A tyrosine, the first of an adjacent pair on one of the target's strands, sits at the centre of this site, with a tryptophan on another strand nearby. The target is a calcineurin-like phosphoesterase domain-containing protein from Prolixibacteraceae, possibly a single domain of it, and the binder is a nanobody. Every statement about binding comes from a prediction, and the structures too are computed rather than measured.

Target sequence: MTVTFDTYREQQLNWLKQEVNSEEFRCAAAKIVVIHMPIIKDKNNWYGMAQLAQHYGPVLHNAGIDLMICRHMHNNLWIGTEKSGFNYPVIVCSNEDFMEVKLDSRRLNFKIRGKESQLVYYQSMVLE

Starting nanobody: QVKLEESGGGLVQAGGSLRLSCAASGRTSSIYDVGWFRQTPGKERELVAAIDWRDGYTHYADSVKGRFTISRDNAKSTVYLQMNSLKPEDTAVYYCAAHELFGLYDYWGPGTQVTVSS

Structure prediction before any mutation:
Amino acid sequence: MTVTFDTYREQQLNWLKQEVNSEEFRCAAAKIVVIHMPIIKDKNNWYGMAQLAQHYGPVLHNAGIDLMICRHMHNNLWIGTEKSGFNYPVIVCSNEDFMEVKLDSRRLNFKIRGKESQLVYYQSMVLE
Amino acid sequence: QVKLEESGGGLVQAGGSLRLSCAASGRTSSIYDVGWFRQTPGKERELVAAIDWRDGYTHYADSVKGRFTISRDNAKSTVYLQMNSLKPEDTAVYYCAAHELFGLYDYWGPGTQVTVSS
Repeated sequence: MTVTFDTYREQQLNWLKQEVNSEEFRCAAAKIVVIHMPIIKDKNNWYGMAQLAQHYGPVLHNAGIDLMICRHMHNNLWIGTEKSGFNYPVIVCSNEDFMEVKLDSRRLNFKIRGKESQLVYYQSMVLE
Repeated sequence: QVKLEESGGGLVQAGGSLRLSCAASGRTSSIYDVGWFRQTPGKERELVAAIDWRDGYTHYADSVKGRFTISRDNAKSTVYLQMNSLKPEDTAVYYCAAHELFGLYDYWGPGTQVTVSS
């Protein structure tokens, strides 16, 4: 049975379409998607990522999400809208790093703390 | 590349004030965020204040909130740390450091000693 994955994706995609059209989503102050793999248009995408970009990307694009955050590579990476192929940017967090992320009035705050809870990294960004 | 250079450190009595400066030169347009770290012997560096290079948004560690103020002058490519109501536990080497968007702190000044006597 090699087709069960496609059936699961169809159910998940229908759920996503309903979620982004909900009143709670439409009225949200910020629309952030957290996933394992980035949903971007990239010619080097392997089959699974290409399917996500083909089917999920347009739904998220049309829903007007502000930002996608994922953990996929060994390096932190910013993918601006000019490279993502959609109207949302993507932050890729390294599998090696742990970030605390807090939203405050459309400003995301990113922090890393050391072993004694001392702050060792800070950045913020304003959502559009 | 970016070069950072601190100034303004020294000896001050408890309750006093100091103002540190961090002058940035080189490719400063690549800077996203500038922070002040401090380090005491035997302890890890800690970030005490940070400022967004572009819009001036600030963040402070709880231990310095209300006493320290970070600010910038982009025309001079300089970041300041105003330290008021200083305590002996603020004694440390203070470093200016900067990172690019989601980058590591790749740019560091040589550090300036601040000593607060009781």

Numbering is sequential along each chain, not by an antibody scheme. At the start, the nanobody's CDR3 gathers around the target's Tyr121, Gln123 and Trp78, while CDR2 faces Arg107, Lys111 and Tyr122. Framework Leu47 pairs its backbone with the target's Leu119. Each mutant is made from the current lead, the best design so far, and compared with it.

The first mutant is Y105Q. The binder's Tyr105, in CDR3, rests against the target's Tyr121 and hydrogen-bonds to the backbone of Tyr122. The predicted verdict is greatly reduced binding, and the change is dropped. The mutant cannot be placed reliably on the target, perhaps because glutamine, though able to hydrogen-bond, has no ring to lay against Tyr121.

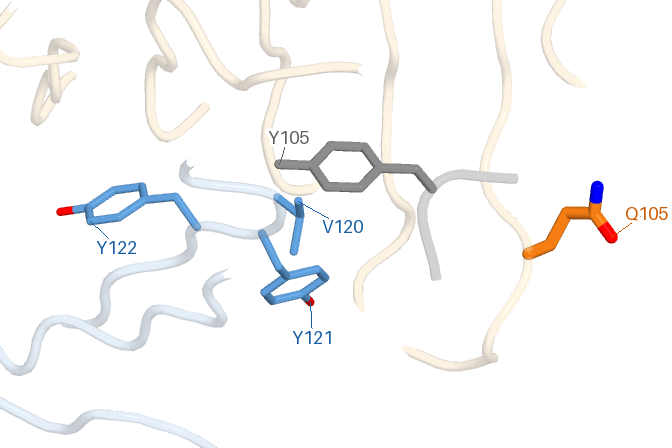
Y105Q on the lead's pose near target Val120, Tyr121 and Tyr122, with the old side chain gray, the new one orange and target residues blue. Dashes in these pictures mark polar contacts in a single prediction; some don't hold up in repeat predictions, and the text doesn't count them.

D52W, D55Y and Y57G come together in CDR2, facing the target's Arg107. Asp52 grazes that arginine and Ser124, Asp55 forms a salt bridge with it, and Tyr57 lies against it. The predicted binding outlook is strongly negative. No dependable complex emerges. Removing two acids and a ring from around a positive charge is a plausible cause, but the changes cannot be separated.

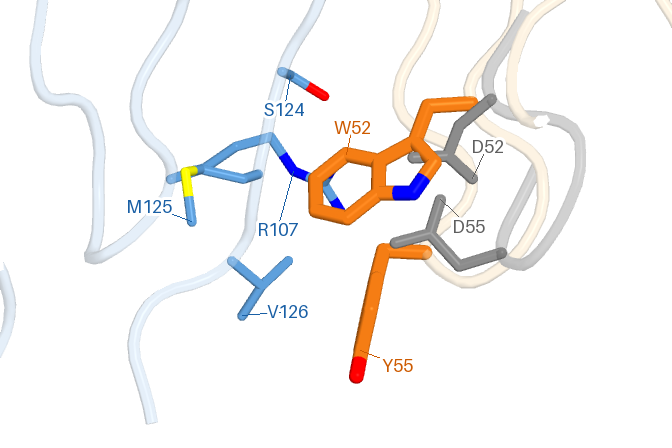
D52W and D55Y overlaid on the lead's pose near target Arg107 and Ser124.

Y57L alters only the tyrosine lying against Arg107. Computed binding is much weaker, and the position on the target is again uncertain. An aromatic face suits arginine's flat, charged tip, and leucine's hydrophobic bulk seems to be no substitute.

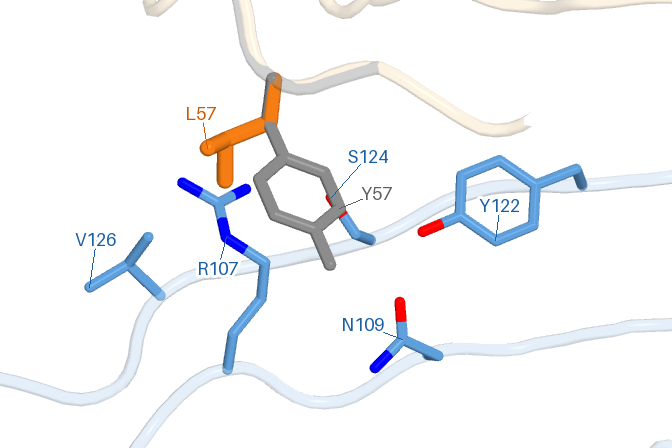
Y57L overlaid on the lead's pose near target Arg107, Asn109 and Tyr122.

G103L adds a side chain to a CDR3 glycine whose backbone hydrogen-bonds to the target's Tyr121. The modelled verdict is sharply reduced binding, without a trustworthy pose. The loop may need glycine's small size or unusual backbone freedom to approach this closely.

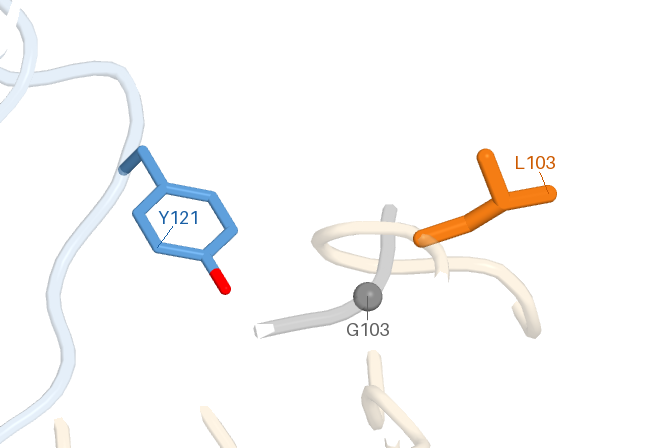
G103L overlaid on the lead's pose beside target Tyr121.

The next mutant combines D52E, H59N and L104M. In CDR2, Asp52 only brushes the target's Arg107 and Ser124, and His59 touches Lys111 and Tyr122; Leu104 in CDR3 has no consistent partner. The predicted outlook is positive, and this becomes the current lead. The longer Glu52 reaches a salt bridge with Arg107 and a hydrogen bond with Ser124. Asn59 hydrogen-bonds to Lys111 while staying against Tyr122, and flexible Met104 settles on Asn76, Leu77 and Tyr121. Any of the three could contribute.

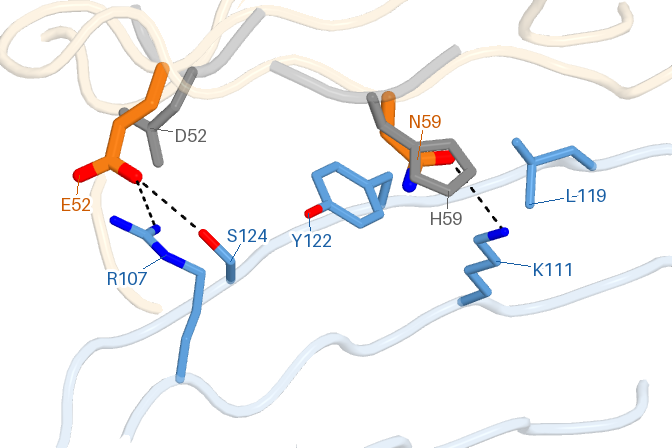
H59N and D52E with target Arg107, Lys111, Tyr122 and Ser124.

A50V, E52L and M104K follow. Ala50 in CDR2 touches the target's Tyr122, Glu52 holds Arg107 and Ser124, and Met104 covers Asn76, Leu77 and Tyr121. Computed binding is essentially unaltered, so the lead stays. Val50 still meets Tyr122, Leu52 loses the salt bridge, and Lys104 shifts to Asn75. Elsewhere, the binder's Tyr32 gains Trp78 and Asp33 bonds to Gln123. Either the lost contacts are dispensable or the gains offset them.

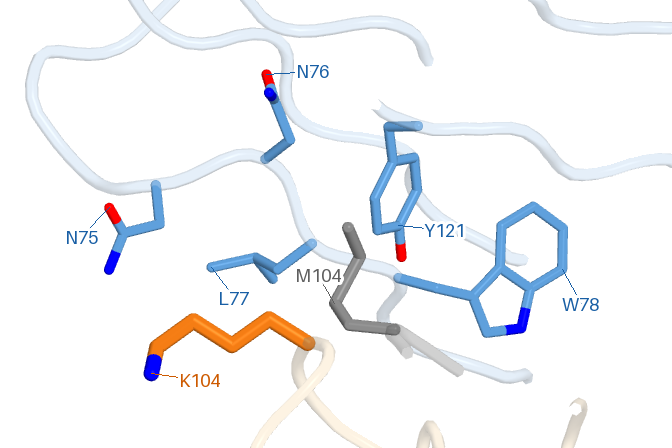
M104K with target Asn75, Asn76, Leu77 and Tyr121.

G103W puts the largest side chain on the glycine that bonds to the target's Tyr121. The predicted verdict is greatly reduced binding. As with leucine, no reliable arrangement is found, which suggests that the loop cannot accommodate bulk here.

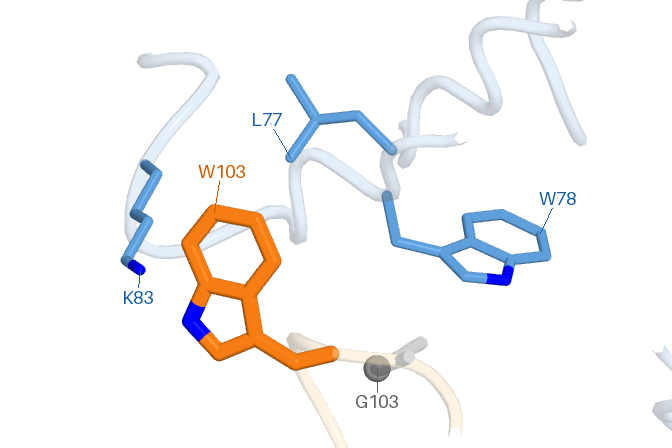
G103W overlaid on the lead's pose near target Leu77, Trp78 and Lys83.

L101N changes a CDR3 leucine that, in the current lead, only skims the target's Gln123. The modelled outlook is positive, and the change is carried forward. Asn101 hydrogen-bonds to Trp78 and Glu82, and its backbone pairs with Gly80. A small amide that both donates and accepts hydrogen bonds appears to suit this polar loop better than an underused leucine. The interface also shifts: the binder's Tyr32 moves from Gln123 to Trp78, and Asp33 bonds to Gln123.

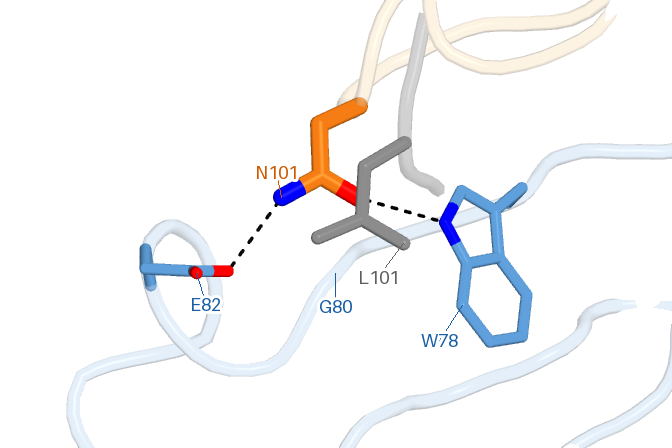
L101N, with the old binder laid onto the new pose, near target Trp78, Gly80 and Glu82.

V34M alters a CDR1 residue with no regular target contact. Computed binding is about the same, and the lead keeps valine. Methionine does not engage the target either, consistent with a position outside the interface.

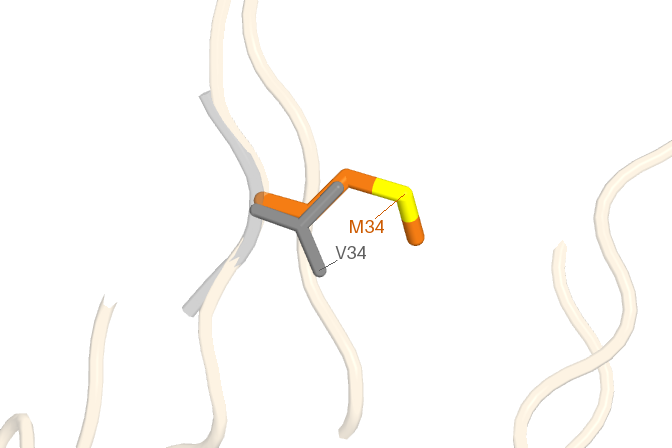
V34M, with no target residue close enough to draw.

Y57P replaces the CDR2 tyrosine, which now spans the target's Arg107, Tyr122 and Ser124. The predicted verdict is severely reduced binding, with no credible pose. Like leucine, proline lacks the aromatic face, and it may also distort the backbone.

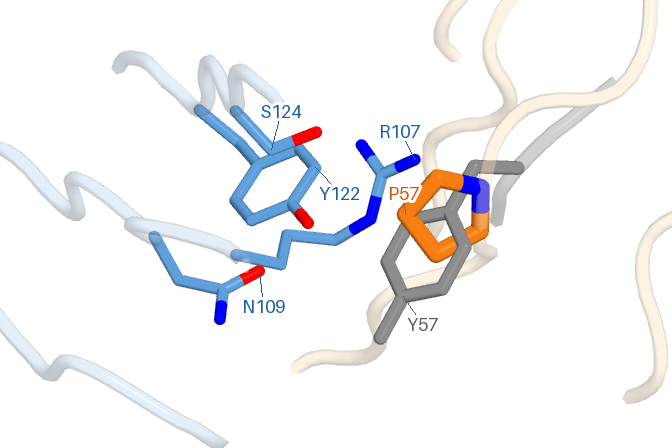
Y57P with target Arg107, Tyr122 and Ser124.

Y32E puts an acid in place of the CDR1 ring resting on the target's Trp78. The expected binding outlook is strongly negative. Glu32 leaves the tryptophan and only grazes Gln123, while the hydrogen bonds from the binder's Asp33 to Gln123 and Asn101 to Trp78 disappear. The ring probably both covers Trp78 and steadies neighbouring contacts.

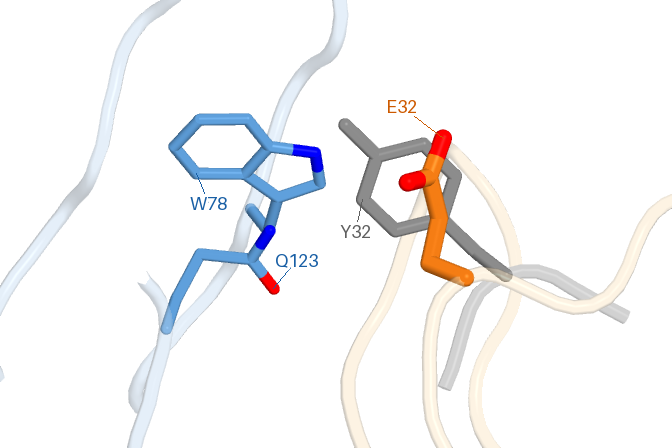
Y32E with target Trp78 and Gln123.

Y57Q, N59Y and G103Y arrive together. Tyr57 lies across the target's Arg107, Tyr122 and Ser124, Asn59 touches Tyr122, and Gly103 now pairs its backbone with Trp78. Computed binding is far weaker, and the mutant cannot be positioned with confidence. Other replacements at 57 and 103 are each damaging alone, so this says little about Tyr59.

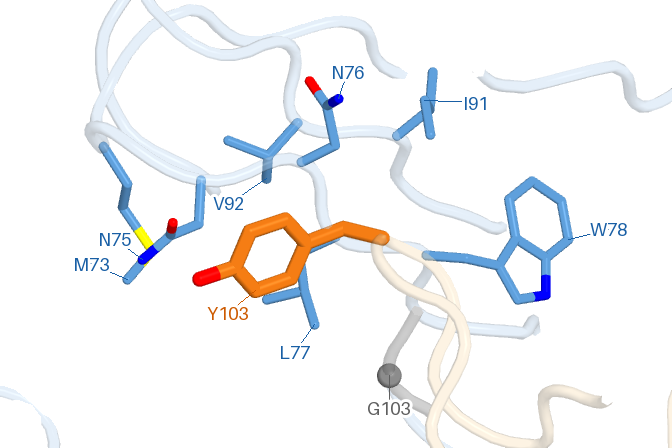
G103Y overlaid on the lead's pose near target Asn76, Leu77, Trp78 and Ile91.

D33F replaces the CDR1 aspartate that hydrogen-bonds to the target's Gln123. The modelled verdict is reduced binding, and aspartate stays. Phe33 does contact Tyr122 and Gln123, but the binder's Glu52 loses its hold on Ser124. The ring may crowd this strand, costing polar contacts that the extra packing does not repay.

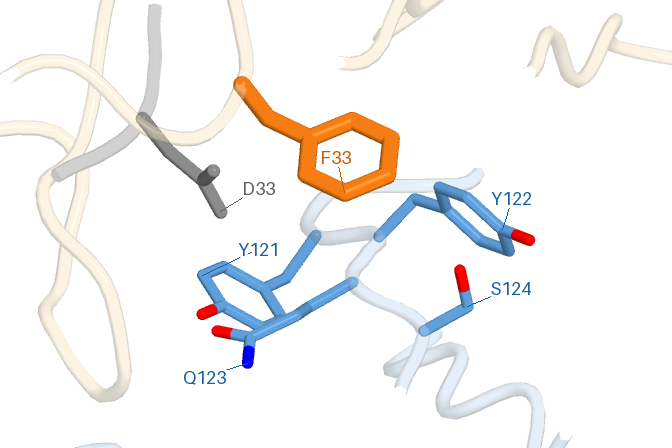
D33F with target Tyr122, Gln123 and Ser124.

H99R, G103S and M104Y all fall in CDR3. His99 touches the target's Trp78 and hydrogen-bonds to Tyr121, Gly103 pairs with Trp78, and Met104 covers Asn76, Leu77 and Tyr121. The predicted outlook is strongly negative, with no dependable structure to inspect. Losing the glycine may be enough, although serine is not tested alone and the other two changes could also crowd the site.

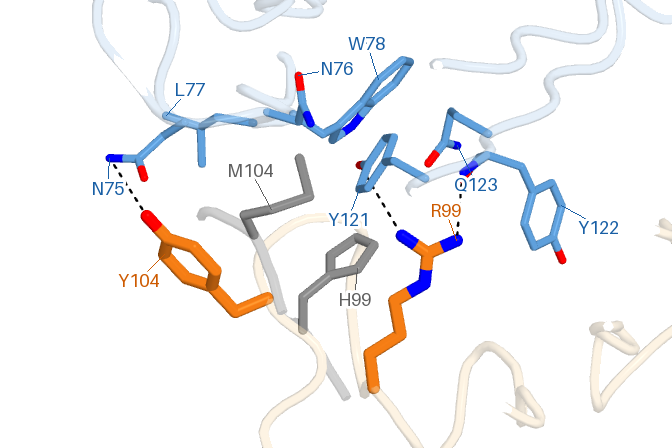
M104Y and H99R with target Asn76, Leu77, Trp78 and Tyr121.

D55P, N59W and Y105N change the salt-bridge partner of the target's Arg107, a neighbour of Tyr122 and the ring against Tyr121, respectively. Computed binding is much weaker, and the pose is unresolved. The result echoes Y105Q, another amide in place of that ring, but the lost charge or bulky tryptophan may share the blame.

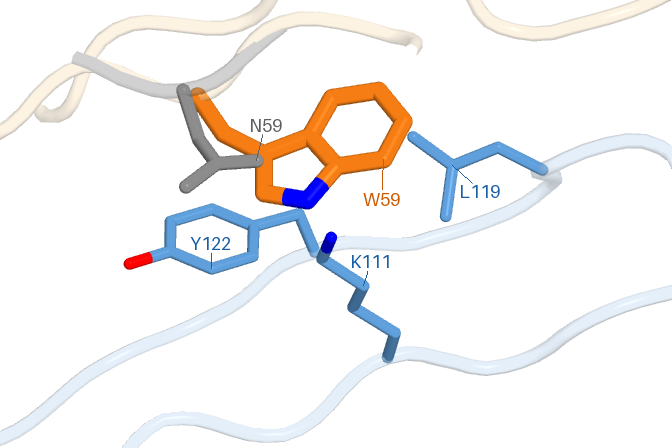
N59W overlaid on the lead's pose near target Lys111, Leu119 and Tyr122.

T58G removes a CDR2 side chain that has no steady partner on the target. The predicted verdict is improved binding, making this the current lead. Gly58 makes no contact either. The binder's Tyr32 takes over from Asp33 in bonding to Gln123, and framework Glu44 replaces Glu46 against Gln118, which brings it near the like-charged Glu116. These exchanges do not clearly explain the gain; a more flexible CDR2 may simply seat better.

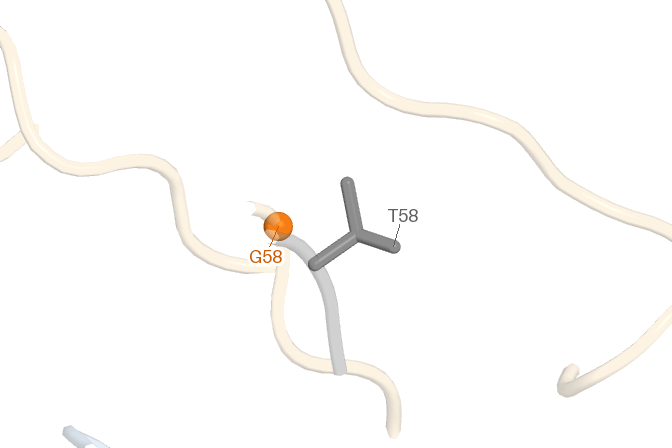
T58G, with no target residue near enough to show.

Y32W, R54K and F102Y are conservative changes in CDR1, CDR2 and CDR3. Tyr32 touches the target's Trp78 and bonds to Gln123, Arg54 forms a salt bridge with Glu82, and Phe102 lies on Leu77, Ile79 and Lys83. The modelled outlook is neutral, so none is kept. Trp32 and Tyr102 preserve the packing, which may matter more than the lost Gln123 bond or the salt bridge that Lys54 fails to make.

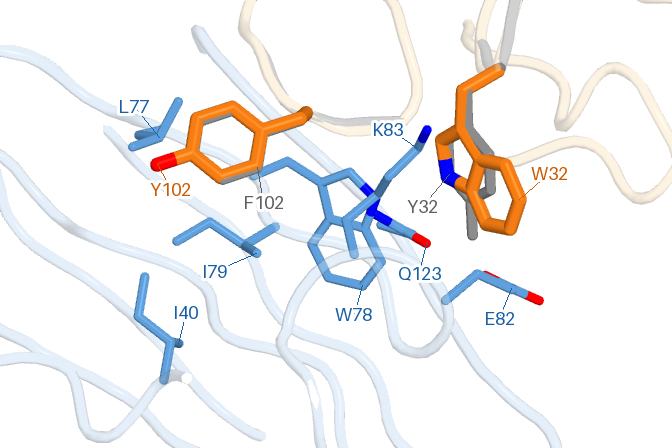
F102Y and Y32W with target Leu77, Trp78, Ile79 and Lys83.

Y32F, E100D and F102H revisit the rings on the target's Trp78 and on Leu77, Ile79 and Lys83, and shorten a CDR3 acid that just brushes Trp78. Computed binding is essentially unaltered, and the lead stands. Phe32 touches Trp78 and Gln123, Asp100 remains peripheral, and His102 keeps the same partners. Both ring positions appear to accept several aromatic side chains.

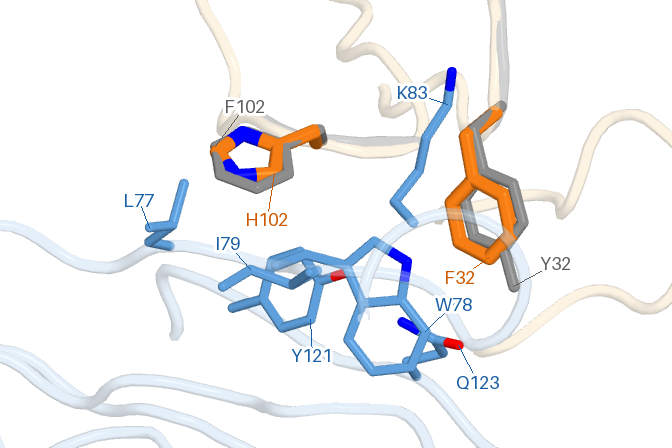
F102H and Y32F with target Leu77, Trp78, Ile79 and Gln123.

The best design overall is the T58G mutant, which also carries D52E, H59N, L101N and L104M. It is predicted to bind far better than the starting nanobody, with a confidently modelled interface.

Final nanobody: QVKLEESGGGLVQAGGSLRLSCAASGRTSSIYDVGWFRQTPGKERELVAAIEWRDGYGNYADSVKGRFTISRDNAKSTVYLQMNSLKPEDTAVYYCAAHENFGMYDYWGPGTQVTVSS

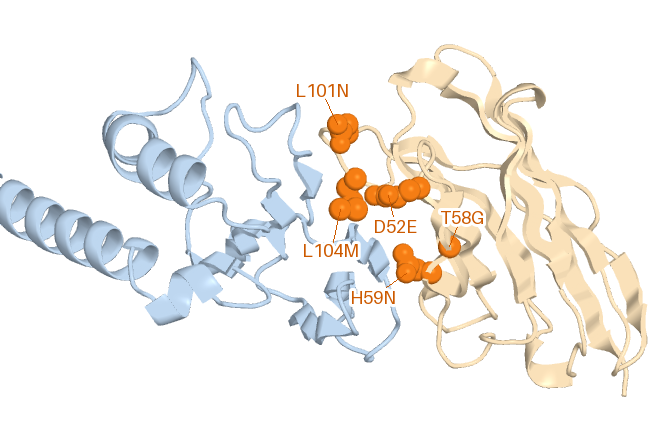
The final complex, with the target pale blue, the binder pale orange and side chains that differ from the start as orange spheres.

On this target, the predictions favor a close-fitting CDR3 around Tyr121 and Trp78, with aromatic rings at a few key spots. Single changes support keeping the binder's Tyr105 against Tyr121, Tyr57 against Arg107, and glycine at 103, where the backbone meets the target. Position 32 wants a ring over Trp78, though tyrosine, phenylalanine and tryptophan all seem acceptable, and position 102 is similarly tolerant among the rings tried. Asparagine at 101 suits the target's Trp78, Gly80 and Glu82, and glycine at 58 appears to help indirectly.

Glu52, Asn59 and Met104 are favored only as a group, and Glu52's salt bridge does not persist in the final model. His99 contacts Tyr121 and Trp78 but is never changed alone, and the framework contacts of Phe37 and Leu47 are untested. The predictions argue against bulk at 33 or 103, an acid at 32, and giving up the rings at 57 and 105.